The target is a DUF2805 domain-containing protein from Burkholderiales.

Target sequence: MAKTAPRLSPEDLKRVIATAWEDRPPYNKVLLEHGIGHGALVALLKRELTPTAYKLWTARGKAAKGPASKSTWPHGR

Starting antibody Fv, with heavy chain (HC) and light chain (LC) each numbered sequentially: VH: EVQLVQSGAEVKKPGSSVKVSCKASGGTFSLLAISWVRQAPGQGLEWMGVIILVFGSTNYAQKFQGRVTITADESTSTAYMELSSLRSEDTAVYYCARPDKFIGPPYYWGQGTLVTVSS VL: NFMLTQPHSVSESPGKTVTISCTRSSGSIGSSVFQWYQQRPGSAPTTVIYENSLRPSGVPDRFSGSIDSSSNSASLTISGLKTEDEADYYCQSFELRRFLLVFGGGTKLTVL

A model of the two together, with the target as the first chain:
Amino acid sequence: MAKTAPRLSPEDLKRVIATAWEDRPPYNKVLLEHGIGHGALVALLKRELTPTAYKLWTARGKAAKGPASKSTWPHGR
Amino acid sequence: EVQLVQSGAEVKKPGSSVKVSCKASGGTFSLLAISWVRQAPGQGLEWMGVIILVFGSTNYAQKFQGRVTITADESTSTAYMELSSLRSEDTAVYYCARPDKFIGPPYYWGQGTLVTVSS
Amino acid sequence: NFMLTQPHSVSESPGKTVTISCTRSSGSIGSSVFQWYQQRPGSAPTTVIYENSLRPSGVPDRFSGSIDSSSNSASLTISGLKTEDEADYYCQSFELRRFLLVFGGGTKLTVL
């Protein structure tokens, strides 16, 4: 069975996006809290976010592996 | 059918405040980022700020920090921009705008709201 | 921060090609994602290019957007100019690290 982007209610989608924005690869918090695996999460966010927001999300995940390097939205500093 | 419908034109006195509304339809309001952009007569577009509803957060252009407040009422799918301590140079058309998808720059624009500040 | 500089006006004949530049004054253009808006008098802006080079549905393919890192600029190119293209055009940067928008000063396009 190929991984597919799940269909979510607006409330669930909001919660998933908020969790995904604070989580990092392999996105265990998203899996535990929402039952969505990494591949399904990628498919979901590719569909639901603008290309720019998706790129930012993936860049945040990579940066979270490095020491002290962080990028968050909104960044008011 | 995405629509952003703004409140009507306003005439205000210096020192007062104005609150412009922007009712969104044709999507899921709670996931939107709603930006406010103004345009003084004969001038260019100027970004004022955004409310990012998925995160419940706002970000304001430094020029307007302290005078602008952007809020939303999810039950009515309506965003608001309030600008205080009005001056004559605040006379402008005020636009709301939303991205094509969730989280992003302006893509769909409201019709604009003329705010005139005069004594 | 930085400014986006556009020519104040450009003009060209119907059927010809025009390019409108949008130069970022400081910092790498690679930190930005660009939109282009068309505005006719008395009307709200409309999107003609987003995400540097993508066209909304209904925007003709004679509109194109590009980025040139060597000149630190974004460009809107309109080929096969029509009189209906006469309008003001604004570039706008979206800063990837934060939700921050900067507009260029706008360019009046005249189609002679």

All structures and binding effects described here are predicted by computation, and none has been measured.

## Design 1: HC S57T

HC S57, in CDR-H2, rests against target P74. Does it matter if threonine adds a methyl group?

The swap is predicted to be neutral. Threonine keeps the P74 contact and finds no other, while HC F55 loses touch with target I17. The starting sequence remains the template, the best design so far, on which each swap is made.

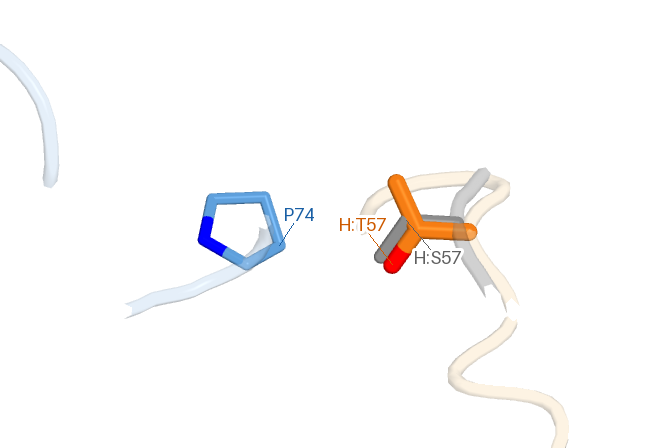
HC S57T beside target P74, with the old side chain in gray, the new one in orange and the target in blue. Here and below, any dashes link polar atoms that lie close in one sampled model; the text goes by what most predictions agree on, which may be fewer bonds.

## Design 2: HC F102K

In CDR-H3, HC F102 touches target L13 and E48, and its backbone hydrogen-bonds to that of T50. What happens when lysine replaces the ring?

This design comes out far behind in the prediction and is dropped. The antibody cannot be placed reliably, so there are no new contacts to read. A charged tip may be costly beside a greasy residue like L13.

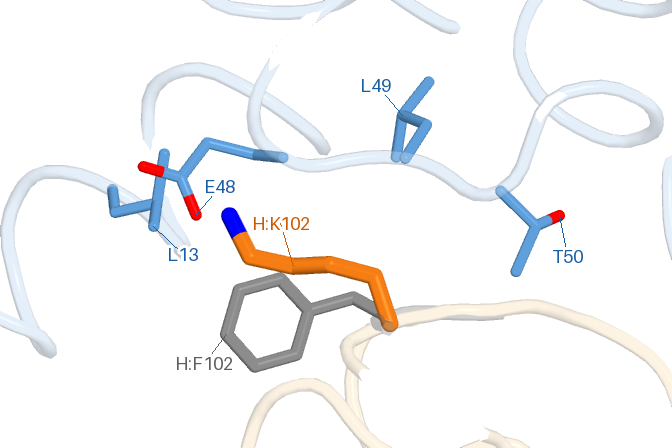
HC F102K laid onto the template's pose, with target L13, E48, L49 and T50.

## Design 3: HC T28I

HC T28, in CDR-H1, lies against target P10. What comes of trading its hydroxyl for more hydrocarbon?

The prediction is about level, and the template keeps threonine. Isoleucine meets the same proline, and its extra carbon appears to add little here.

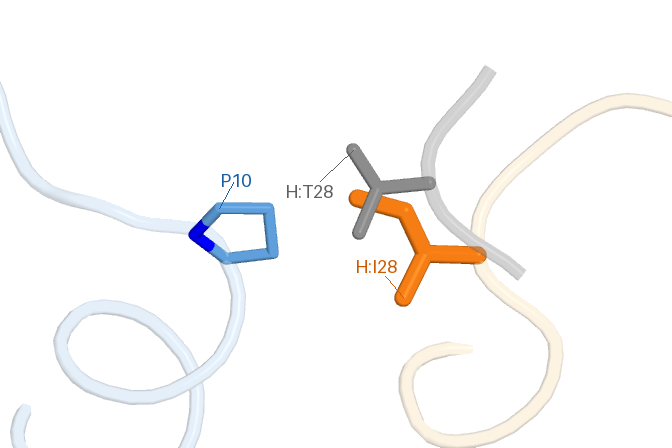
HC T28I next to target P10.

## Design 4: LC R97L

LC R97, in CDR-L3, only grazes target L56, T72 and W73. How does an uncharged leucine compare?

It is predicted to be neutral and is not kept. Leucine brushes the same residues just as lightly, which suggests that little depends on this side chain.

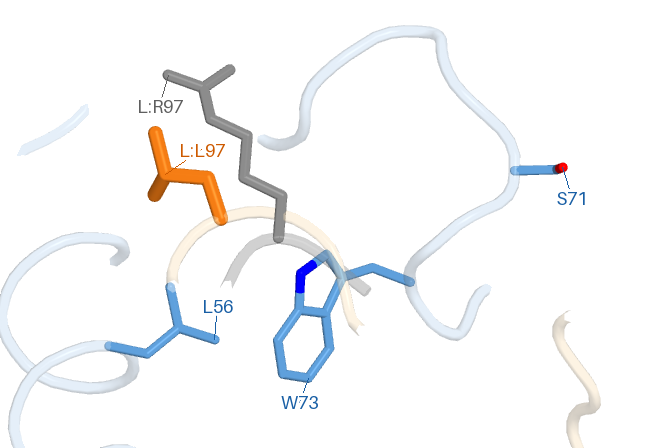
LC R97L with target L56, S71 and W73.

## Design 5: LC V33T

LC V33, in CDR-L1, sits against target T52. Threonine has nearly the same shape but carries a hydroxyl. Does that make a difference?

The design comes out neither ahead nor behind in the prediction, so valine stays. Threonine hydrogen-bonds to T52, and the backbone of LC G30 gains a bond to target K55. These bonds may only repay the cost of taking polar groups out of water.

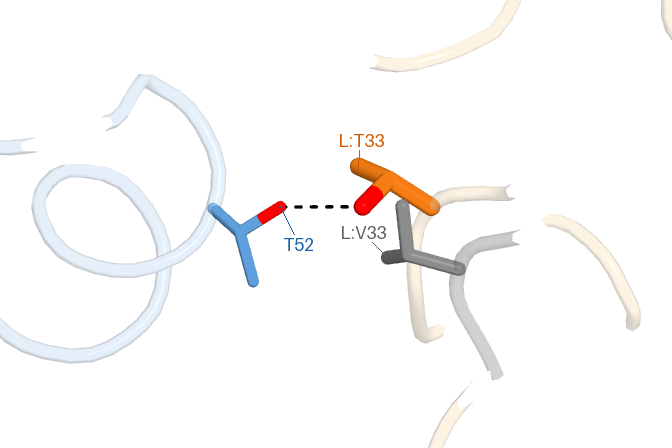
LC V33T beside target T52.

## Design 6: HC F102V

HC F102 leans on target L13 and E48 while pairing its backbone with T50. How does a smaller, branched valine fare?

The swap is predicted to be beneficial, and this design becomes the template. Valine gives up L13 but touches E48 and L49, and its backbone bonds to those of both E48 and T50. A compact nonpolar side chain probably lets the main chains draw closer, without the charge that lysine brings.

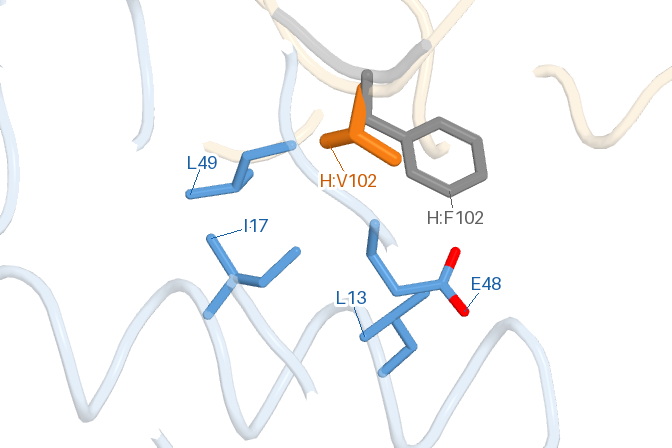
HC F102V among target L13, I17, E48 and L49.

## Design 7: HC V102W

HC V102 now nestles against target E48 and L49, with backbone bonds to E48 and T50. What does tryptophan do in its place?

It is predicted to be strongly deleterious, and valine stays. No trustworthy arrangement of the complex emerges. Since valine outranks phenylalanine and tryptophan is larger than either, limited room is the likely reason.

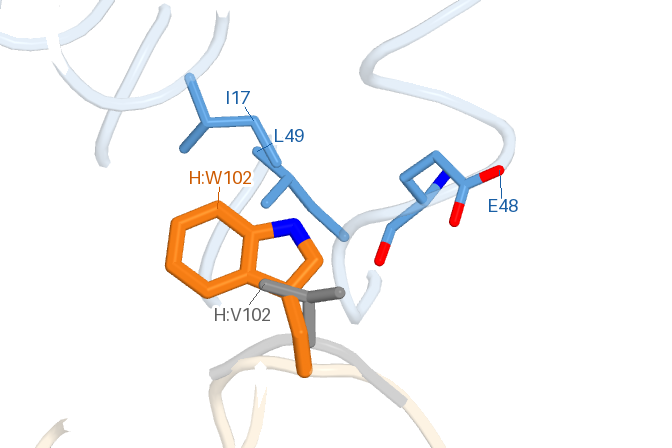
HC V102W with target I17, E48 and L49.

## Design 8: HC T58P

HC T58, in CDR-H2, makes no lasting contact with the target. Does restricting its backbone with proline change anything?

The predicted effect is neutral, leaving the template as it is. Proline also stays clear of the target. Elsewhere, HC V102 reaches target I17 and HC S57 lets go of target P74, small shifts that may cancel.

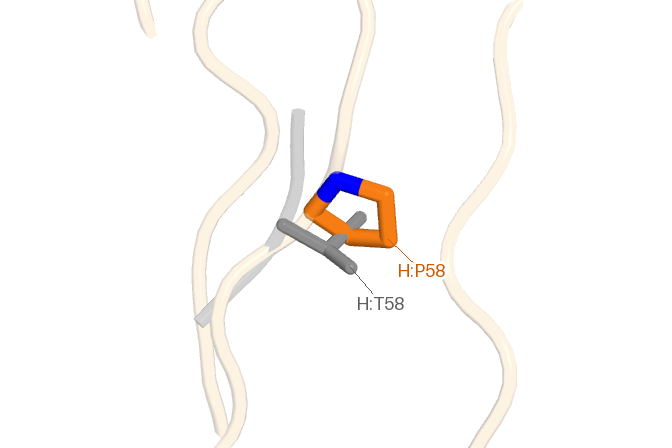
HC T58P, with no target residue near enough to draw.

## Design 9: HC I103L

HC I103, in CDR-H3, touches target A53 and W73, and its backbone hydrogen-bonds to T50. Leucine has the same atoms, branched one carbon farther out. Does the target tell them apart?

Leucine comes out ahead in the prediction and joins HC F102V in the template. It keeps those contacts and adds target W21, while HC F55 gains target A18 and HC V102 gains target I17. With size and greasiness nearly unchanged, shape is the likely explanation.

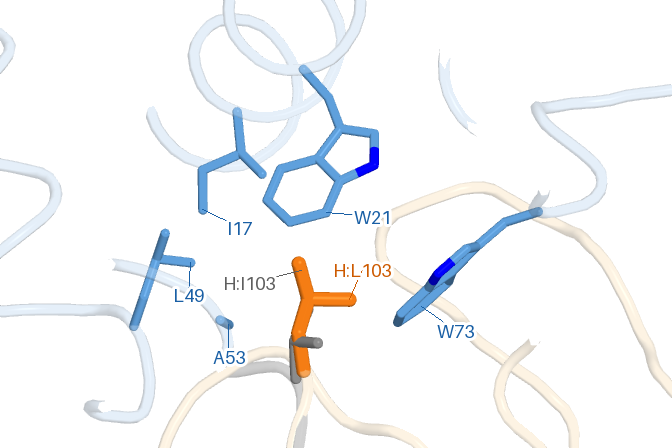
HC I103L among target I17, W21, L49, A53 and W73.

## Design 10: HC T28I

HC T28 still touches target P10, but the template now carries HC F102V + I103L. How does isoleucine fare in this setting?

The design comes out far ahead in the prediction and becomes the template. Isoleucine itself still touches only P10. Farther off, HC L31 gains target I17 and LC L96 gains target W21, while HC L103 loses target W73. The local contact does not explain so large a gain. Because the same swap is neutral in design 3, its value seems to depend on the altered CDR-H3.

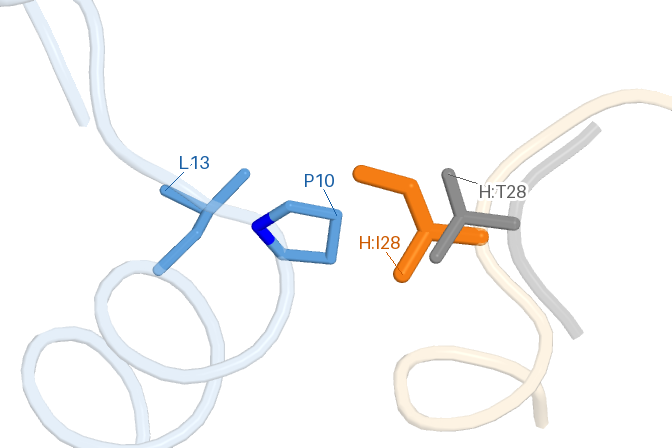
HC T28I with target P10 and L13.

## Design 11: HC S30I

HC S30, also in CDR-H1, lies against target K14. What does another isoleucine in this loop bring?

The swap is predicted to be neutral, so serine stays. Isoleucine spreads across target P10, E11 and K14, but covering charged residues with hydrocarbon may cost as much as the wider contact earns.

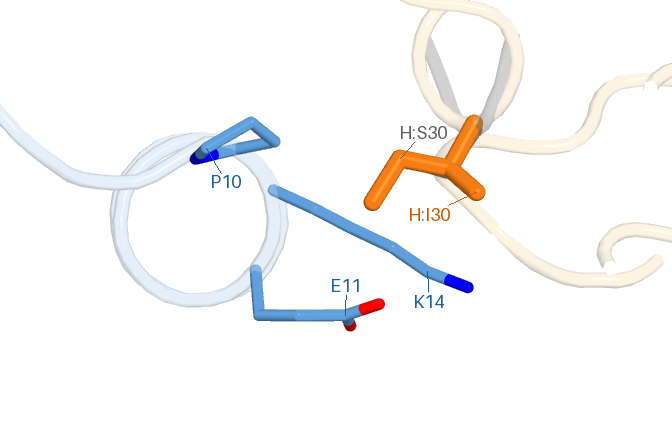
HC S30I beside target P10, E11 and K14.

## Design 12: HC F55Y

The ring of HC F55, in CDR-H2, sits among target A18, W21, W73 and H75. What follows from adding tyrosine's hydroxyl?

The prediction puts this design far behind, and phenylalanine is retained. The modelled complex is too uncertain to show contacts. The hydroxyl may lack either room or a bonding partner in these largely nonpolar surroundings.

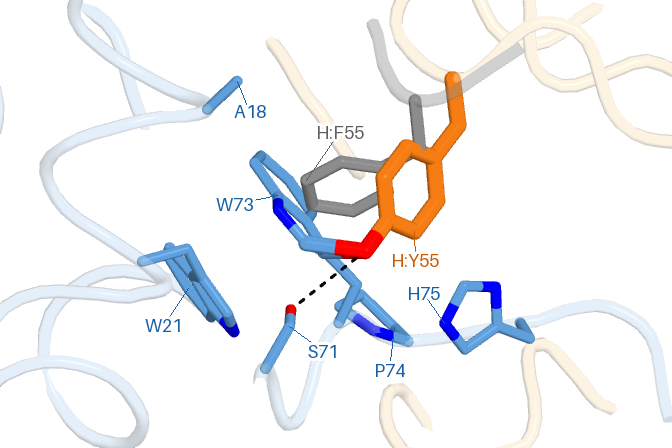
HC F55Y with target A18, W21, S71, W73, P74 and H75.

## Design 13: HC L53F

HC L53, in CDR-H2, hydrogen-bonds to target K14 through its backbone. Does it matter if the side chain becomes phenylalanine?

This swap is predicted to be strongly deleterious and is discarded. The new residue only skims K14. HC L31 loses target I17, HC F55 loses target A18, and HC V102 loses its backbone bond to target T50. HC E74 also ends up near the like charge of target E11. The ring may reshape the loop and unsettle its neighbours.

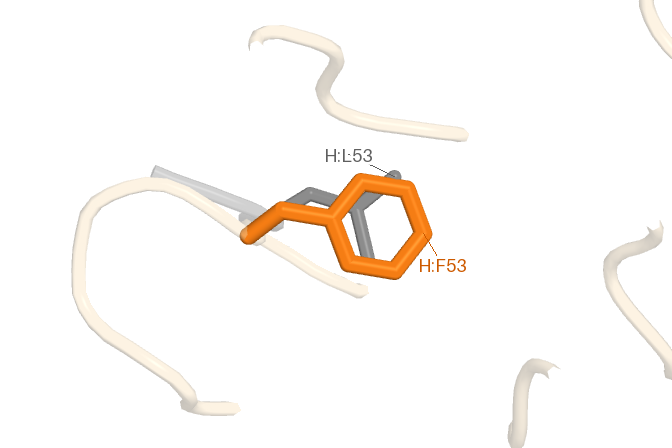
HC L53F, with no target residue within drawing range.

## Design 14: LC R98G

LC R98, in CDR-L3, has only faint contact with target S71 and W73. What if glycine removes the side chain altogether?

Glycine comes out far behind in the prediction, so arginine stays. It grazes target T72 and W73. Contacts form around target T50 and T52, but HC L31, HC F55 and LC L96 lose target I17, H75 and W21, respectively. The direct contacts explain little, though glycine may leave the loop too flexible.

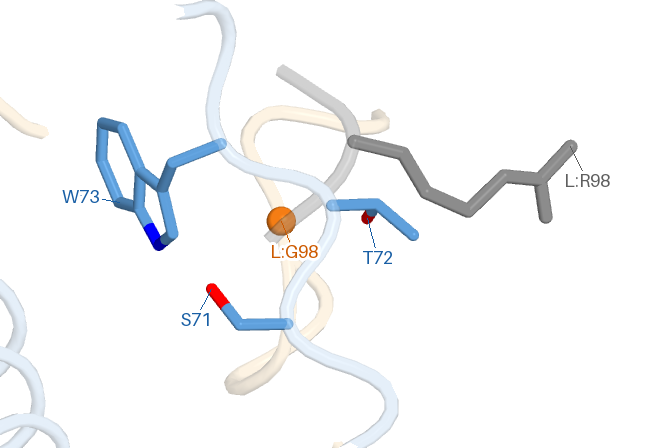
LC R98G near target S71, T72 and W73.

## Design 15: HC V54L

HC V54, in CDR-H2, touches target I17. What does leucine's longer reach do?

The result is neutral in the prediction, and the template is unchanged. Leucine contacts target K14, I17 and A18, and HC L103 regains target W73. Valine apparently supplies what this spot needs already.

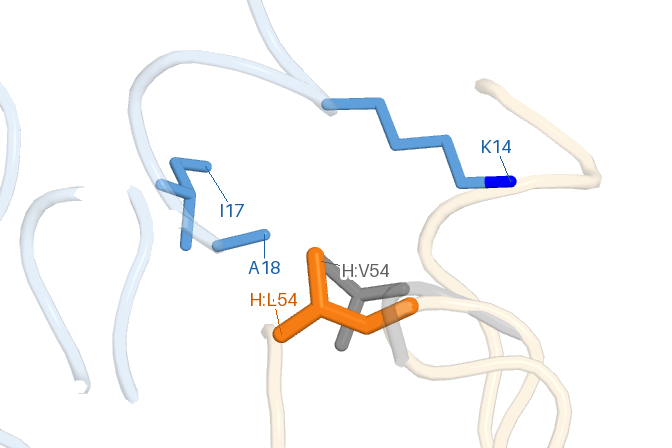
HC V54L against target K14, I17 and A18.

## Design 16: LC L96N

LC L96, in CDR-L3, contacts target W21, T52, A53 and L56, and its backbone hydrogen-bonds to W73. How does asparagine, similar in size but polar, compare?

It is predicted to be strongly deleterious, and leucine stays. Asparagine holds no stable contact, and the antibody shifts on the target. HC L31, HC F55 and LC R97 lose target I17, H75 and L56, respectively. An amide probably cannot replace leucine as an anchor on this greasy patch.

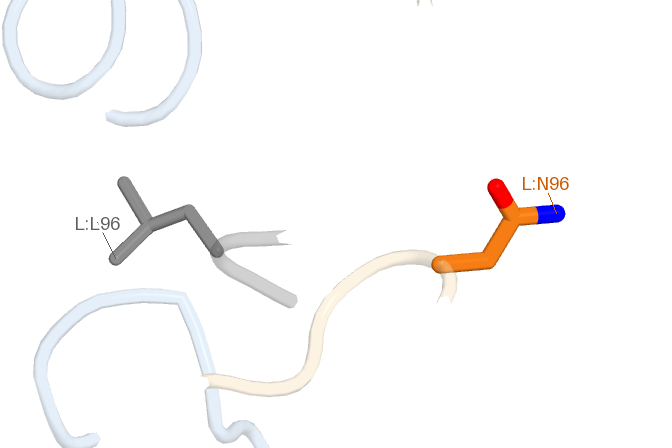
LC L96N with the old binder laid onto the new pose and no target residue near enough to draw.

## Design 17: HC S30W

HC S30 rests against target K14. What happens with a broad tryptophan ring there?

The design comes out far behind in the prediction and is set aside. Tryptophan finds no lasting contact, and HC L31, HC F55 and LC L96 part from target I17, H75 and W21, respectively. Since isoleucine is tolerated here, the likely trouble is the ring's bulk.

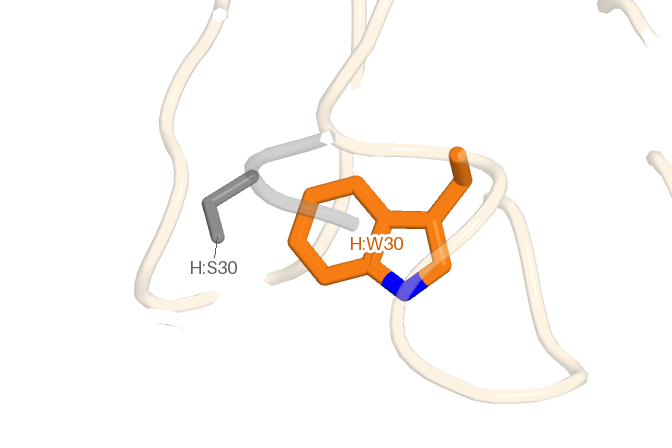
HC S30W with the old binder laid onto the new pose and no target residue in drawing range.

## What the predictions favor

The best of the series is design 10, carrying HC T28I + F102V + I103L. It comes out far ahead of the start in the prediction, with a confidently modelled interface.

Its sequence: VH: EVQLVQSGAEVKKPGSSVKVSCKASGGIFSLLAISWVRQAPGQGLEWMGVIILVFGSTNYAQKFQGRVTITADESTSTAYMELSSLRSEDTAVYYCARPDKVLGPPYYWGQGTLVTVSS VL: NFMLTQPHSVSESPGKTVTISCTRSSGSIGSSVFQWYQQRPGSAPTTVIYENSLRPSGVPDRFSGSIDSSSNSASLTISGLKTEDEADYYCQSFELRRFLLVFGGGTKLTVL

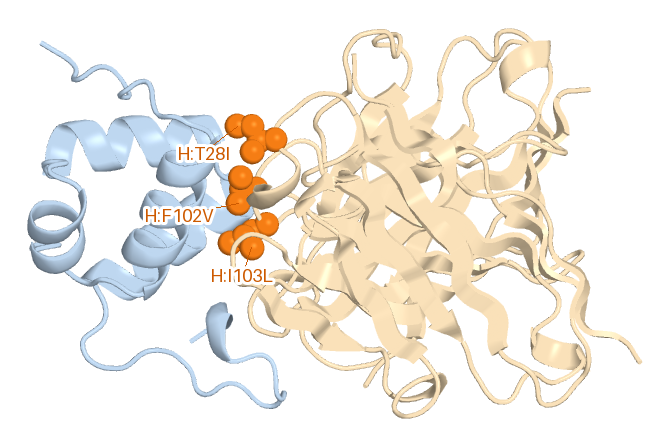
The whole final complex, with the target in pale blue, the binder in pale orange and the side chains that differ from the start as orange spheres.

The predictions favor well-fitted nonpolar side chains against this target's helices. In CDR-H3, that means a compact valine at HC 102, whose backbone pairs with target E48 and T50, and leucine at HC 103 against target W21 and A53. With those in place, isoleucine is favored at HC 28, over target P10. HC F55 and LC L96 appear to anchor the region around target W21 and W73, and both are best left nonpolar, while HC L31 and HC V54 cover target I17.

Polar contacts complete the modelled interface: framework residue HC E74 forms a salt bridge with target K14, and LC E51 hydrogen-bonds to target T52, though no swap tests either. The predictions also favor keeping HC L53 and LC R98, which may support their loops despite little side-chain contact with the target.

They disfavor lysine at HC 102, tryptophan at HC 30 or HC 102, phenylalanine at HC 53, added polarity at HC 55 or LC 96, and glycine at LC 98. Extra contact alone, as at HC 30, HC 54 or LC 33, brings no predicted gain.